# A nanobody against Sciscionella dihydrofolate reductase

An arginine stands on a loop of dihydrofolate reductase from Sciscionella, between a hydrophobic patch and an acidic helix residue. A nanobody is modelled across this site and altered one swap at a time, each variant being compared with the current lead. All structures and outcomes are model predictions, and experiments might show different effects on binding.

Target sequence: MTEIGLVAAVAENGVLGDRGGMPWKLPGDLARFKRFTLGHPIIMGRRTFESIGRPLPGRRNLVLSMGSGDPRVEWFSSLDQAVAAAGPGRAFVIGGATVYRAALPFADLVHLTRVHASPEGDTVWEPDLSAFTLAESTRYTEDEIPCTVELYRR

Starting nanobody: EVQLQASGGGFVQPGGSLRLSCAASGYTLGYRPMGWFRQAPGKEREFVSAITGFEGDVTYYADSVKGRFTISRDNSKNTVYLQMNSLRAEDTATYYCAPLRYVDGRLVPANEKYWGQGTQVTVSS

Modelled complex:
Amino acid sequence: MTEIGLVAAVAENGVLGDRGGMPWKLPGDLARFKRFTLGHPIIMGRRTFESIGRPLPGRRNLVLSMGSGDPRVEWFSSLDQAVAAAGPGRAFVIGGATVYRAALPFADLVHLTRVHASPEGDTVWEPDLSAFTLAESTRYTEDEIPCTVELYRR
Amino acid sequence: EVQLQASGGGFVQPGGSLRLSCAASGYTLGYRPMGWFRQAPGKEREFVSAITGFEGDVTYYADSVKGRFTISRDNSKNTVYLQMNSLRAEDTATYYCAPLRYVDGRLVPANEKYWGQGTQVTVSS
Repeated sequence: MTEIGLVAAVAENGVLGDRGGMPWKLPGDLARFKRFTLGHPIIMGRRTFESIGRPLPGRRNLVLSMGSGDPRVEWFSSLDQAVAAAGPGRAFVIGGATVYRAALPFADLVHLTRVHASPEGDTVWEPDLSAFTLAESTRYTEDEIPCTVELYRR
Repeated sequence: EVQLQASGGGFVQPGGSLRLSCAASGYTLGYRPMGWFRQAPGKEREFVSAITGFEGDVTYYADSVKGRFTISRDNSKNTVYLQMNSLRAEDTATYYCAPLRYVDGRLVPANEKYWGQGTQVTVSS
């Protein structure tokens, strides 16, 4: 049984990306992302993997693509296949928008960073979290841009 | 539009040093991997160095420059640098910077349109 968690950061205007990257610098949030995902399989789209620039250490990297690539990571043509390969325990979906949209109906938890800015960007996701309960909410001001980390559970 | 401007080239004697800069405008470098490439007349463009940014900076160097060149980034200035020490005649080239993407075990330019004009480095006695 795979518990599926989403880990995402979205701006006030729904933007989560611009031209293959994140239009902000949140080193504190990135540290929390690493701590939260370390030791668990991470599932992502091909564009997200390419923009990260390397396989992330300490986690199985499960990449969604119609083709395969770097043999140091695992490639799947569908979310269902990647979740099955993740096996029992918790697996995290880390982007991009298409993968978040596909995974949200099946997610058990959502770790959502609300970035308190409205940058320009070409990638938008506004999740419908009405089926979830907000379990934790913490405001952080340590980074250049303040953010609020919300943990949603079913 | 993305504009990446390499600068800091010049004429230098063998054994000398130069520091190149790559500044981005209209584009947040963020955690994006970035790289330096060079091209001598009549030769193909070749990889020099790369730096990632996601979950820490990991650096990569072509064998021909290891130990002599150092790549770094300053995200507060939206700039990537290449410190070139112990320069040799074979380092003479036009140097270009570009954002990268990770494909098939390699960091390659994200978009070939981003090459810009580059900056000339000439090493001669």

Numbering runs sequentially along each chain and follows no antibody scheme. In the starting model, that arginine, the target's R54, meets the binder's CDR2 and CDR3, while CDR1 lies along the target's R19 to L30 stretch.

## Round 1: Y102Q

With Y102Q in CDR3, the modelled interface deteriorates sharply. The tyrosine pairs its backbone with that of the target's E50, rests against F49, E50, G53, R54, P55 and D70, and hydrogen-bonds to D70 and R72. The variant has no reliable pose. Glutamine can form hydrogen bonds but probably cannot replace the ring's broad surface.

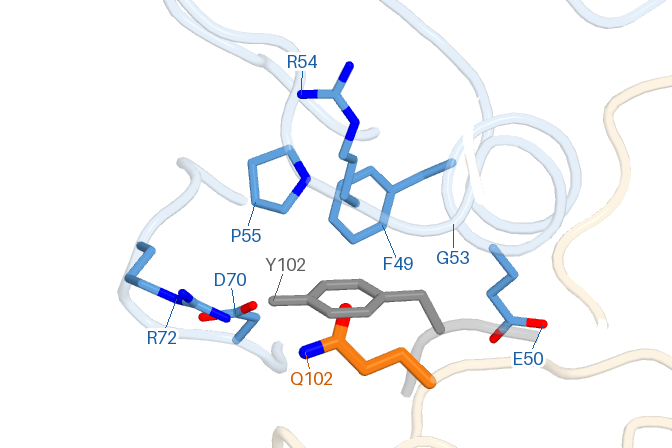
Y102Q is laid onto the earlier pose near the target's E50, G53, D70 and R72, with the old side chain gray, the new one orange and target residues blue. Here and below, any dashes link polar atoms that lie close in one sampled model; the text follows the consensus of the predictions, so the two can differ.

## Round 2: R101L

R101L, also in CDR3, brings a large deterioration in the modelled interface. The arginine forms a salt bridge with the target's E50, although it also lies near the like-charged R46. Leucine removes both attraction and repulsion, and no dependable pose emerges, suggesting that the attraction matters more.

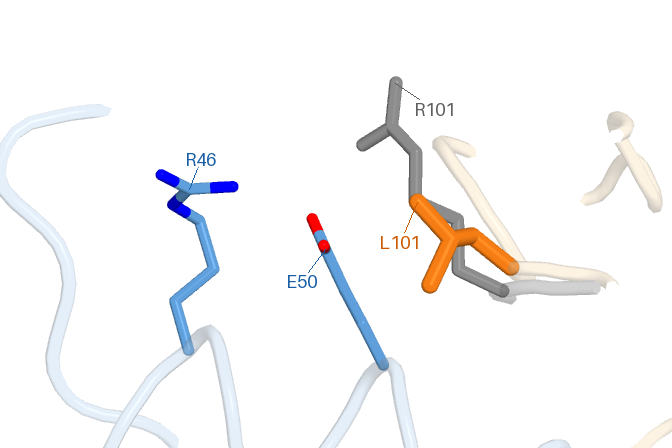
R101L is laid onto the earlier pose beside the target's R46 and E50.

## Round 3: Y31G

The CDR1 swap Y31G makes the modelled interface deteriorate severely. The tyrosine lies against the target's M22, K25 and L30 and hydrogen-bonds to the L26 backbone. The variant cannot be placed with confidence. Glycine offers no side chain to this surface and may also loosen the loop.

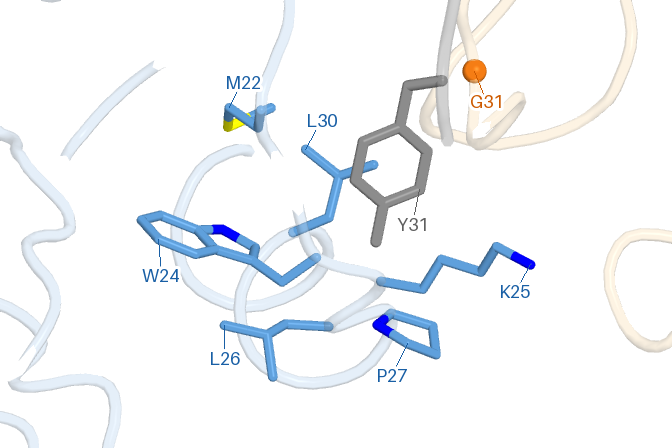
Y31G is overlaid on the earlier pose among the target's M22, K25, L26 and L30.

## Round 4: Y31D

With Y31D, the modelled interface deteriorates just as decisively, and the pose is again uncertain. Aspartate would put a charge where the ring meets the target's M22 and L30. Shedding water from a carboxylate is costly, and these nonpolar neighbours probably give little in return.

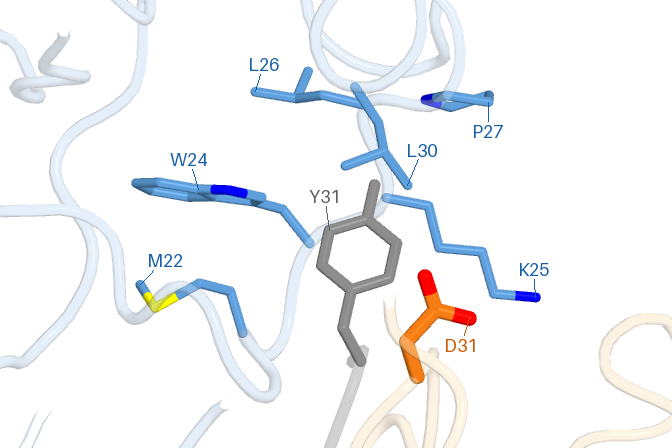
Y31D is shown with the target's M22, K25, L26 and L30.

## Round 5: E55I

E55I in CDR2 causes the modelled interface to deteriorate heavily. The glutamate runs past the target's L30, F33 and K34, forms a salt bridge with R59 and hydrogen-bonds through its backbone to R54. Isoleucine might suit the nonpolar neighbours but cannot pair with R59, a likely reason why no convincing pose is found.

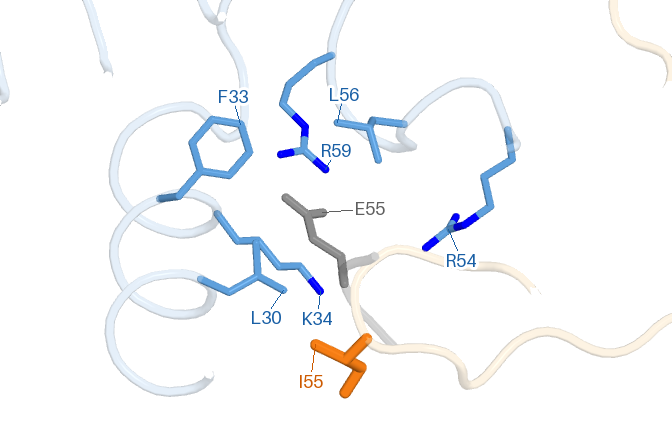
E55I is laid onto the earlier pose near the target's L30, F33, K34 and R59.

## Round 6: F54E

After F54E in CDR2, the modelled interface deteriorates greatly. The binder's phenylalanine nestles among the target's M22, L30, F33, I52 and L56, with its backbone hydrogen-bonded to R54. The variant yields no trustworthy pose, as might be expected when a charge is introduced into such a hydrophobic pocket.

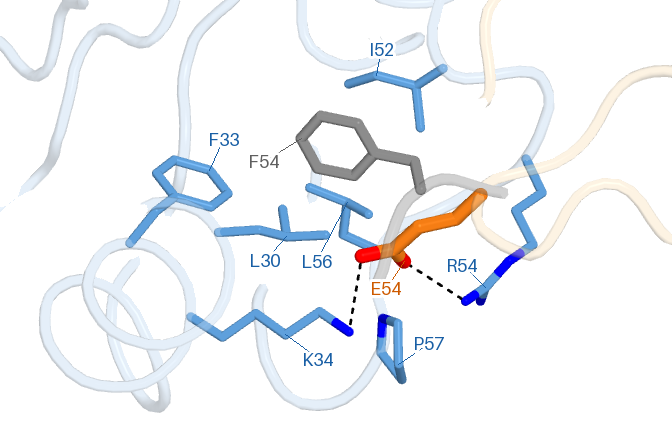
F54E is shown among the target's L30, F33, I52 and L56.

## Round 7: Y27H

Y27H in CDR1 produces a steep deterioration of the modelled interface. The tyrosine only grazes the target's R19, yet the histidine variant has no secure pose. The contacts do not explain so large an effect.

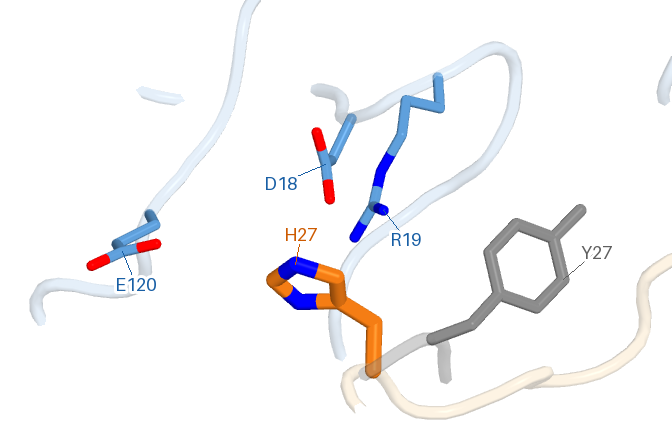
Y27H is overlaid on the earlier pose near the target's D18, R19 and E120.

## Round 8: F54A

The modelled interface deteriorates drastically with F54A, and the binder's placement becomes uncertain. Alanine is nonpolar, but its methyl group cannot span the pocket from the target's M22 to L56 as the ring does. The position appears to need bulk as well as hydrophobicity.

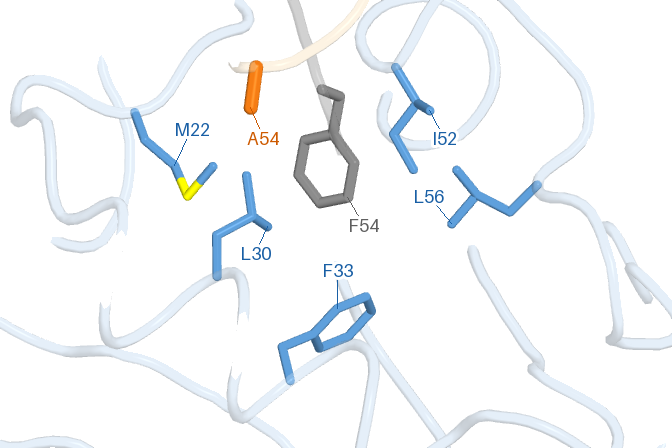
F54A is laid onto the earlier pose among the target's M22, L30, F33, I52 and L56.

## Round 9: L107W

With L107W in CDR3, the modelled interface improves, and the variant becomes the current lead. Leucine and tryptophan both rest on the target's G53. Glycine leaves its backbone exposed, which may suit a broad, flat indole.

The fit also shifts elsewhere. The binder's T28, P33 and E55 gain contact with the target's K25, S51 and L56 respectively, while Y102 leaves F49, R54 and P55. The benefit may therefore come partly from this resettling.

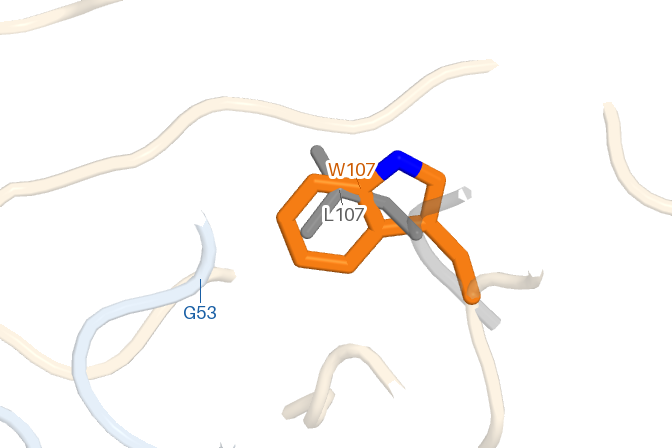
L107W is shown beside the target's G53.

## Round 10: E55D

E55D makes the modelled interface deteriorate. Aspartate keeps the salt bridge to the target's R59 and adds another to K34, but the shorter chain no longer touches L30 or F33. Contacts around CDR1 also rearrange. Charge alone seems insufficient here, and glutamate's extra methylene may supply useful packing.

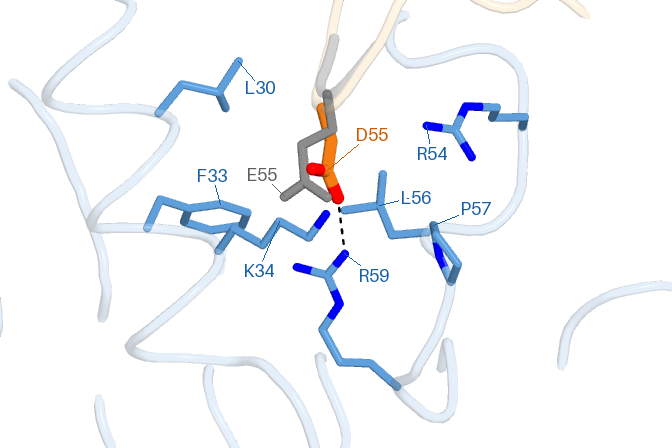
E55D is shown with the target's L30, F33, K34 and R59.

## Round 11: E55W

With E55W, the modelled interface deteriorates far more, leaving no credible pose. Tryptophan gives up the salt bridge to the target's R59 and may crowd the space beside K34 and L56. Together with isoleucine and aspartate, it suggests that both charge and length matter at this position.

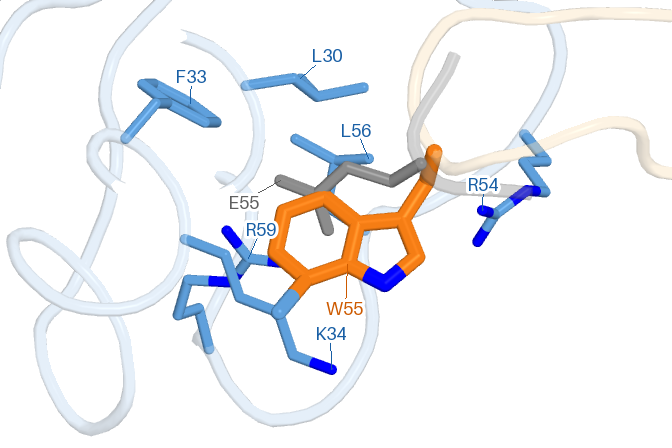
E55W is shown with the target's F33, K34, L56 and R59.

## Round 12: Y31T

Y31T leaves the modelled interface about as good as before. Threonine touches only the target's M22, giving up K25, L30 and the hydrogen bond to L26. Among other shifts, the binder's R32 gains a salt bridge with the target's D18, and its G26 hydrogen-bonds to R19, which may compensate. The current lead keeps its tyrosine.

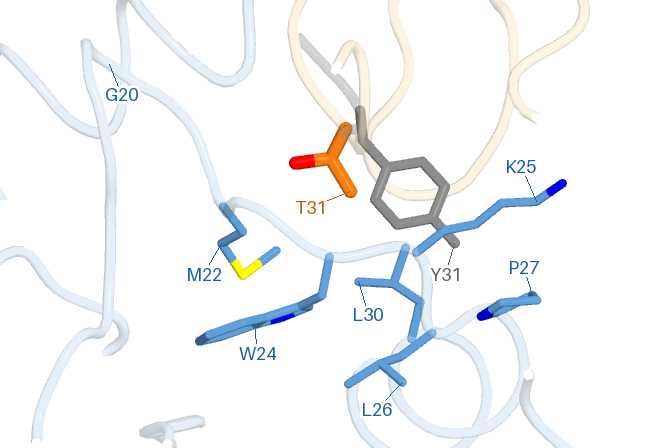
Y31T is shown near the target's M22, K25, L26 and L30.

## Round 13: Y31F

The modelled interface holds steady with Y31F, and the swap is not kept. Phenylalanine lacks the hydroxyl that bonds to the target's L26 backbone, and its ring lies against L26, P27 and L30. That hydrogen bond thus looks dispensable. An uncharged side chain with some nonpolar surface may be enough, although glycine and aspartate were tried only before L107W.

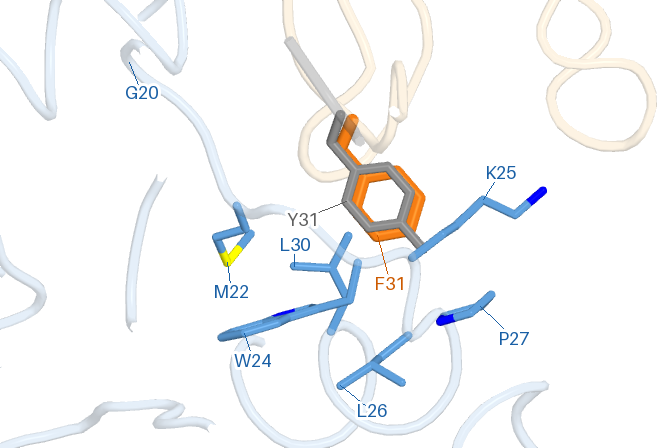
Y31F is shown beside the target's L26, P27 and L30.

## Round 14: F54H

F54H leads the modelled interface to deteriorate. Histidine retains the target's L30, F33, I52 and L56 and the backbone bond to R54, but loses a contact that phenylalanine makes with R19 in the current lead. The binder's N75 also leaves the target's K25. A smaller, more polar ring probably fills the pocket less well, though it preserves a pose where alanine and glutamate did not.

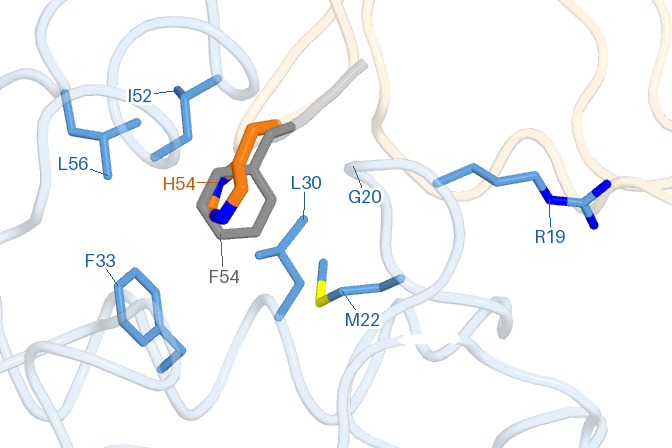
F54H is shown among the target's R19, L30, F33, I52 and L56.

## Round 15: G56D

G56D in CDR2 improves the modelled interface and joins L107W in the current lead. Glycine scarcely reaches the target's R54, whereas aspartate forms a salt bridge with it. The binder's V2 and G26 also engage the target's R19, and T28 meets P23. The new charge pair plausibly helps outweigh the losses, which include the backbone hydrogen bond from the binder's E55 to R54.

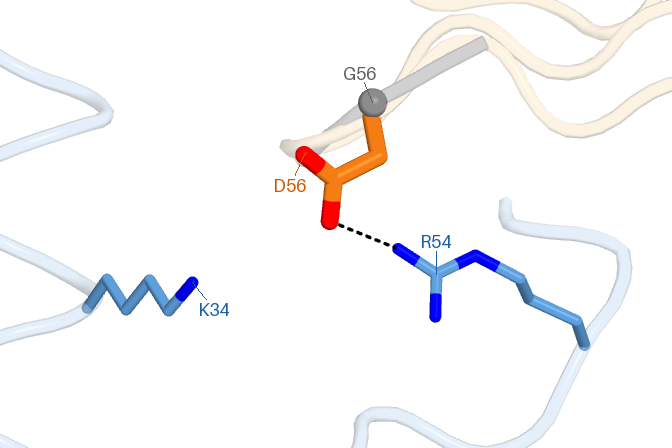
G56D is shown with the target's K34 and R54.

## Round 16: T28I

With T28I in CDR1, the modelled interface is essentially unchanged. Isoleucine keeps threonine's contact with the target's P23 and extends to K25. The extra nonpolar contact brings no evident benefit, so threonine stays.

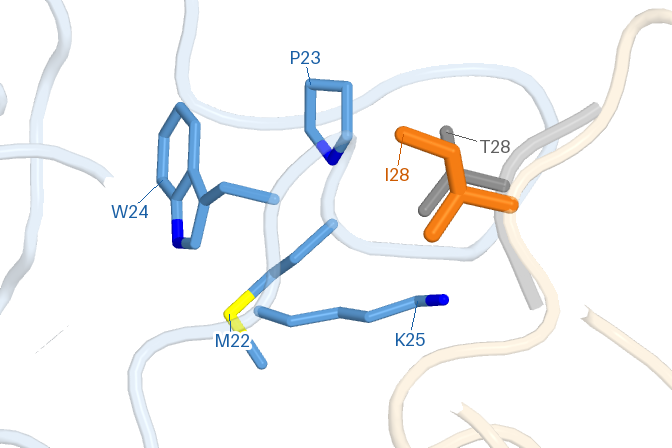
T28I is shown beside the target's P23 and K25.

## Round 17: G26Q

G26Q in CDR1 neither improves nor deteriorates the modelled interface appreciably, and it is not carried forward. Both residues hydrogen-bond to the target's R19 through their own backbone. That bond needs no particular side chain, and glutamine adds no further contact.

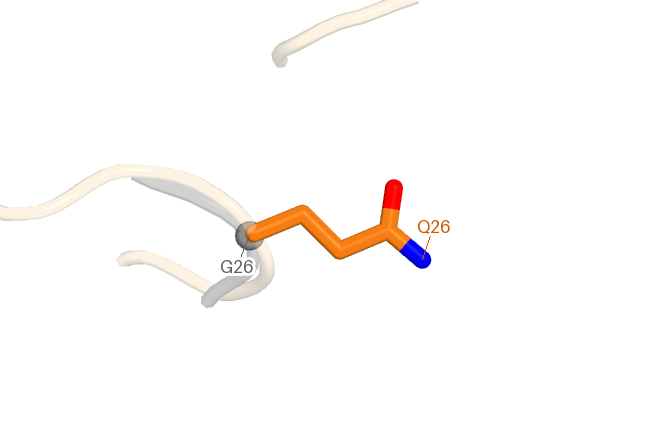
G26Q is shown with no target residue close enough to be drawn.

## Round 18: Y102Q

When Y102Q is made in the current lead, the modelled interface deteriorates, though less than in the starting design. The tyrosine now has only its backbone bond to the target's E50 and its contact with G53. Glutamine keeps both and adds hydrogen bonds to R72 and the G53 backbone.

Elsewhere, however, the binder's G26, T28 and R32 lose their links to the target's R19, P23 and S51 respectively. The ring may help set the angle of the whole binder, a role that extra local hydrogen bonds apparently cannot fill.

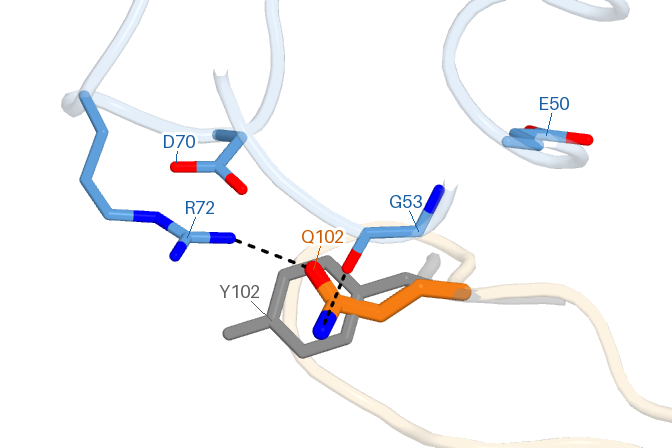
Y102Q is shown with the target's E50, G53, D70 and R72.

## The resulting design

The best design carries L107W and G56D. Its modelled interface is greatly improved over the start and is predicted with confidence.

Final nanobody: EVQLQASGGGFVQPGGSLRLSCAASGYTLGYRPMGWFRQAPGKEREFVSAITGFEDDVTYYADSVKGRFTISRDNSKNTVYLQMNSLRAEDTATYYCAPLRYVDGRWVPANEKYWGQGTQVTVSS

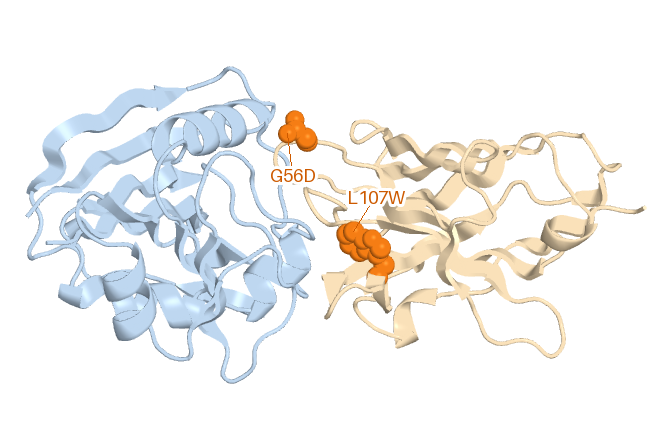
The final complex is shown with the target pale blue, the binder pale orange and the side chains that differ from the start as orange spheres.

## What this target wants from a binder

The predictions favor a hydrophobic anchor with complementary charges around it. The binder's F54 fills the pocket formed by the target's M22, L30, F33, I52 and L56, where smaller, more polar or charged replacements all fare worse. Beside it, E55 supplies a long acidic side chain for the target's R59, and D56 a short one for R54. In CDR3, R101 pairs with the target's E50, and the aromatic rings of Y102 and W107 lie over G53.

CDR1 allows more latitude. In the backgrounds tested, binder position 31 accepts tyrosine, phenylalanine or threonine but not glycine or aspartate, while position 26 tolerates glutamine and position 28 isoleucine. Y27 is best retained, although its contacts do not show why.

The models argue against emptying the pocket or putting a charge in it, exchanging E55 or R101 for hydrophobic residues, shortening E55, and trading the Y102 ring for glutamine. An added hydrogen bond or salt bridge appears worthwhile only when the surrounding packing survives.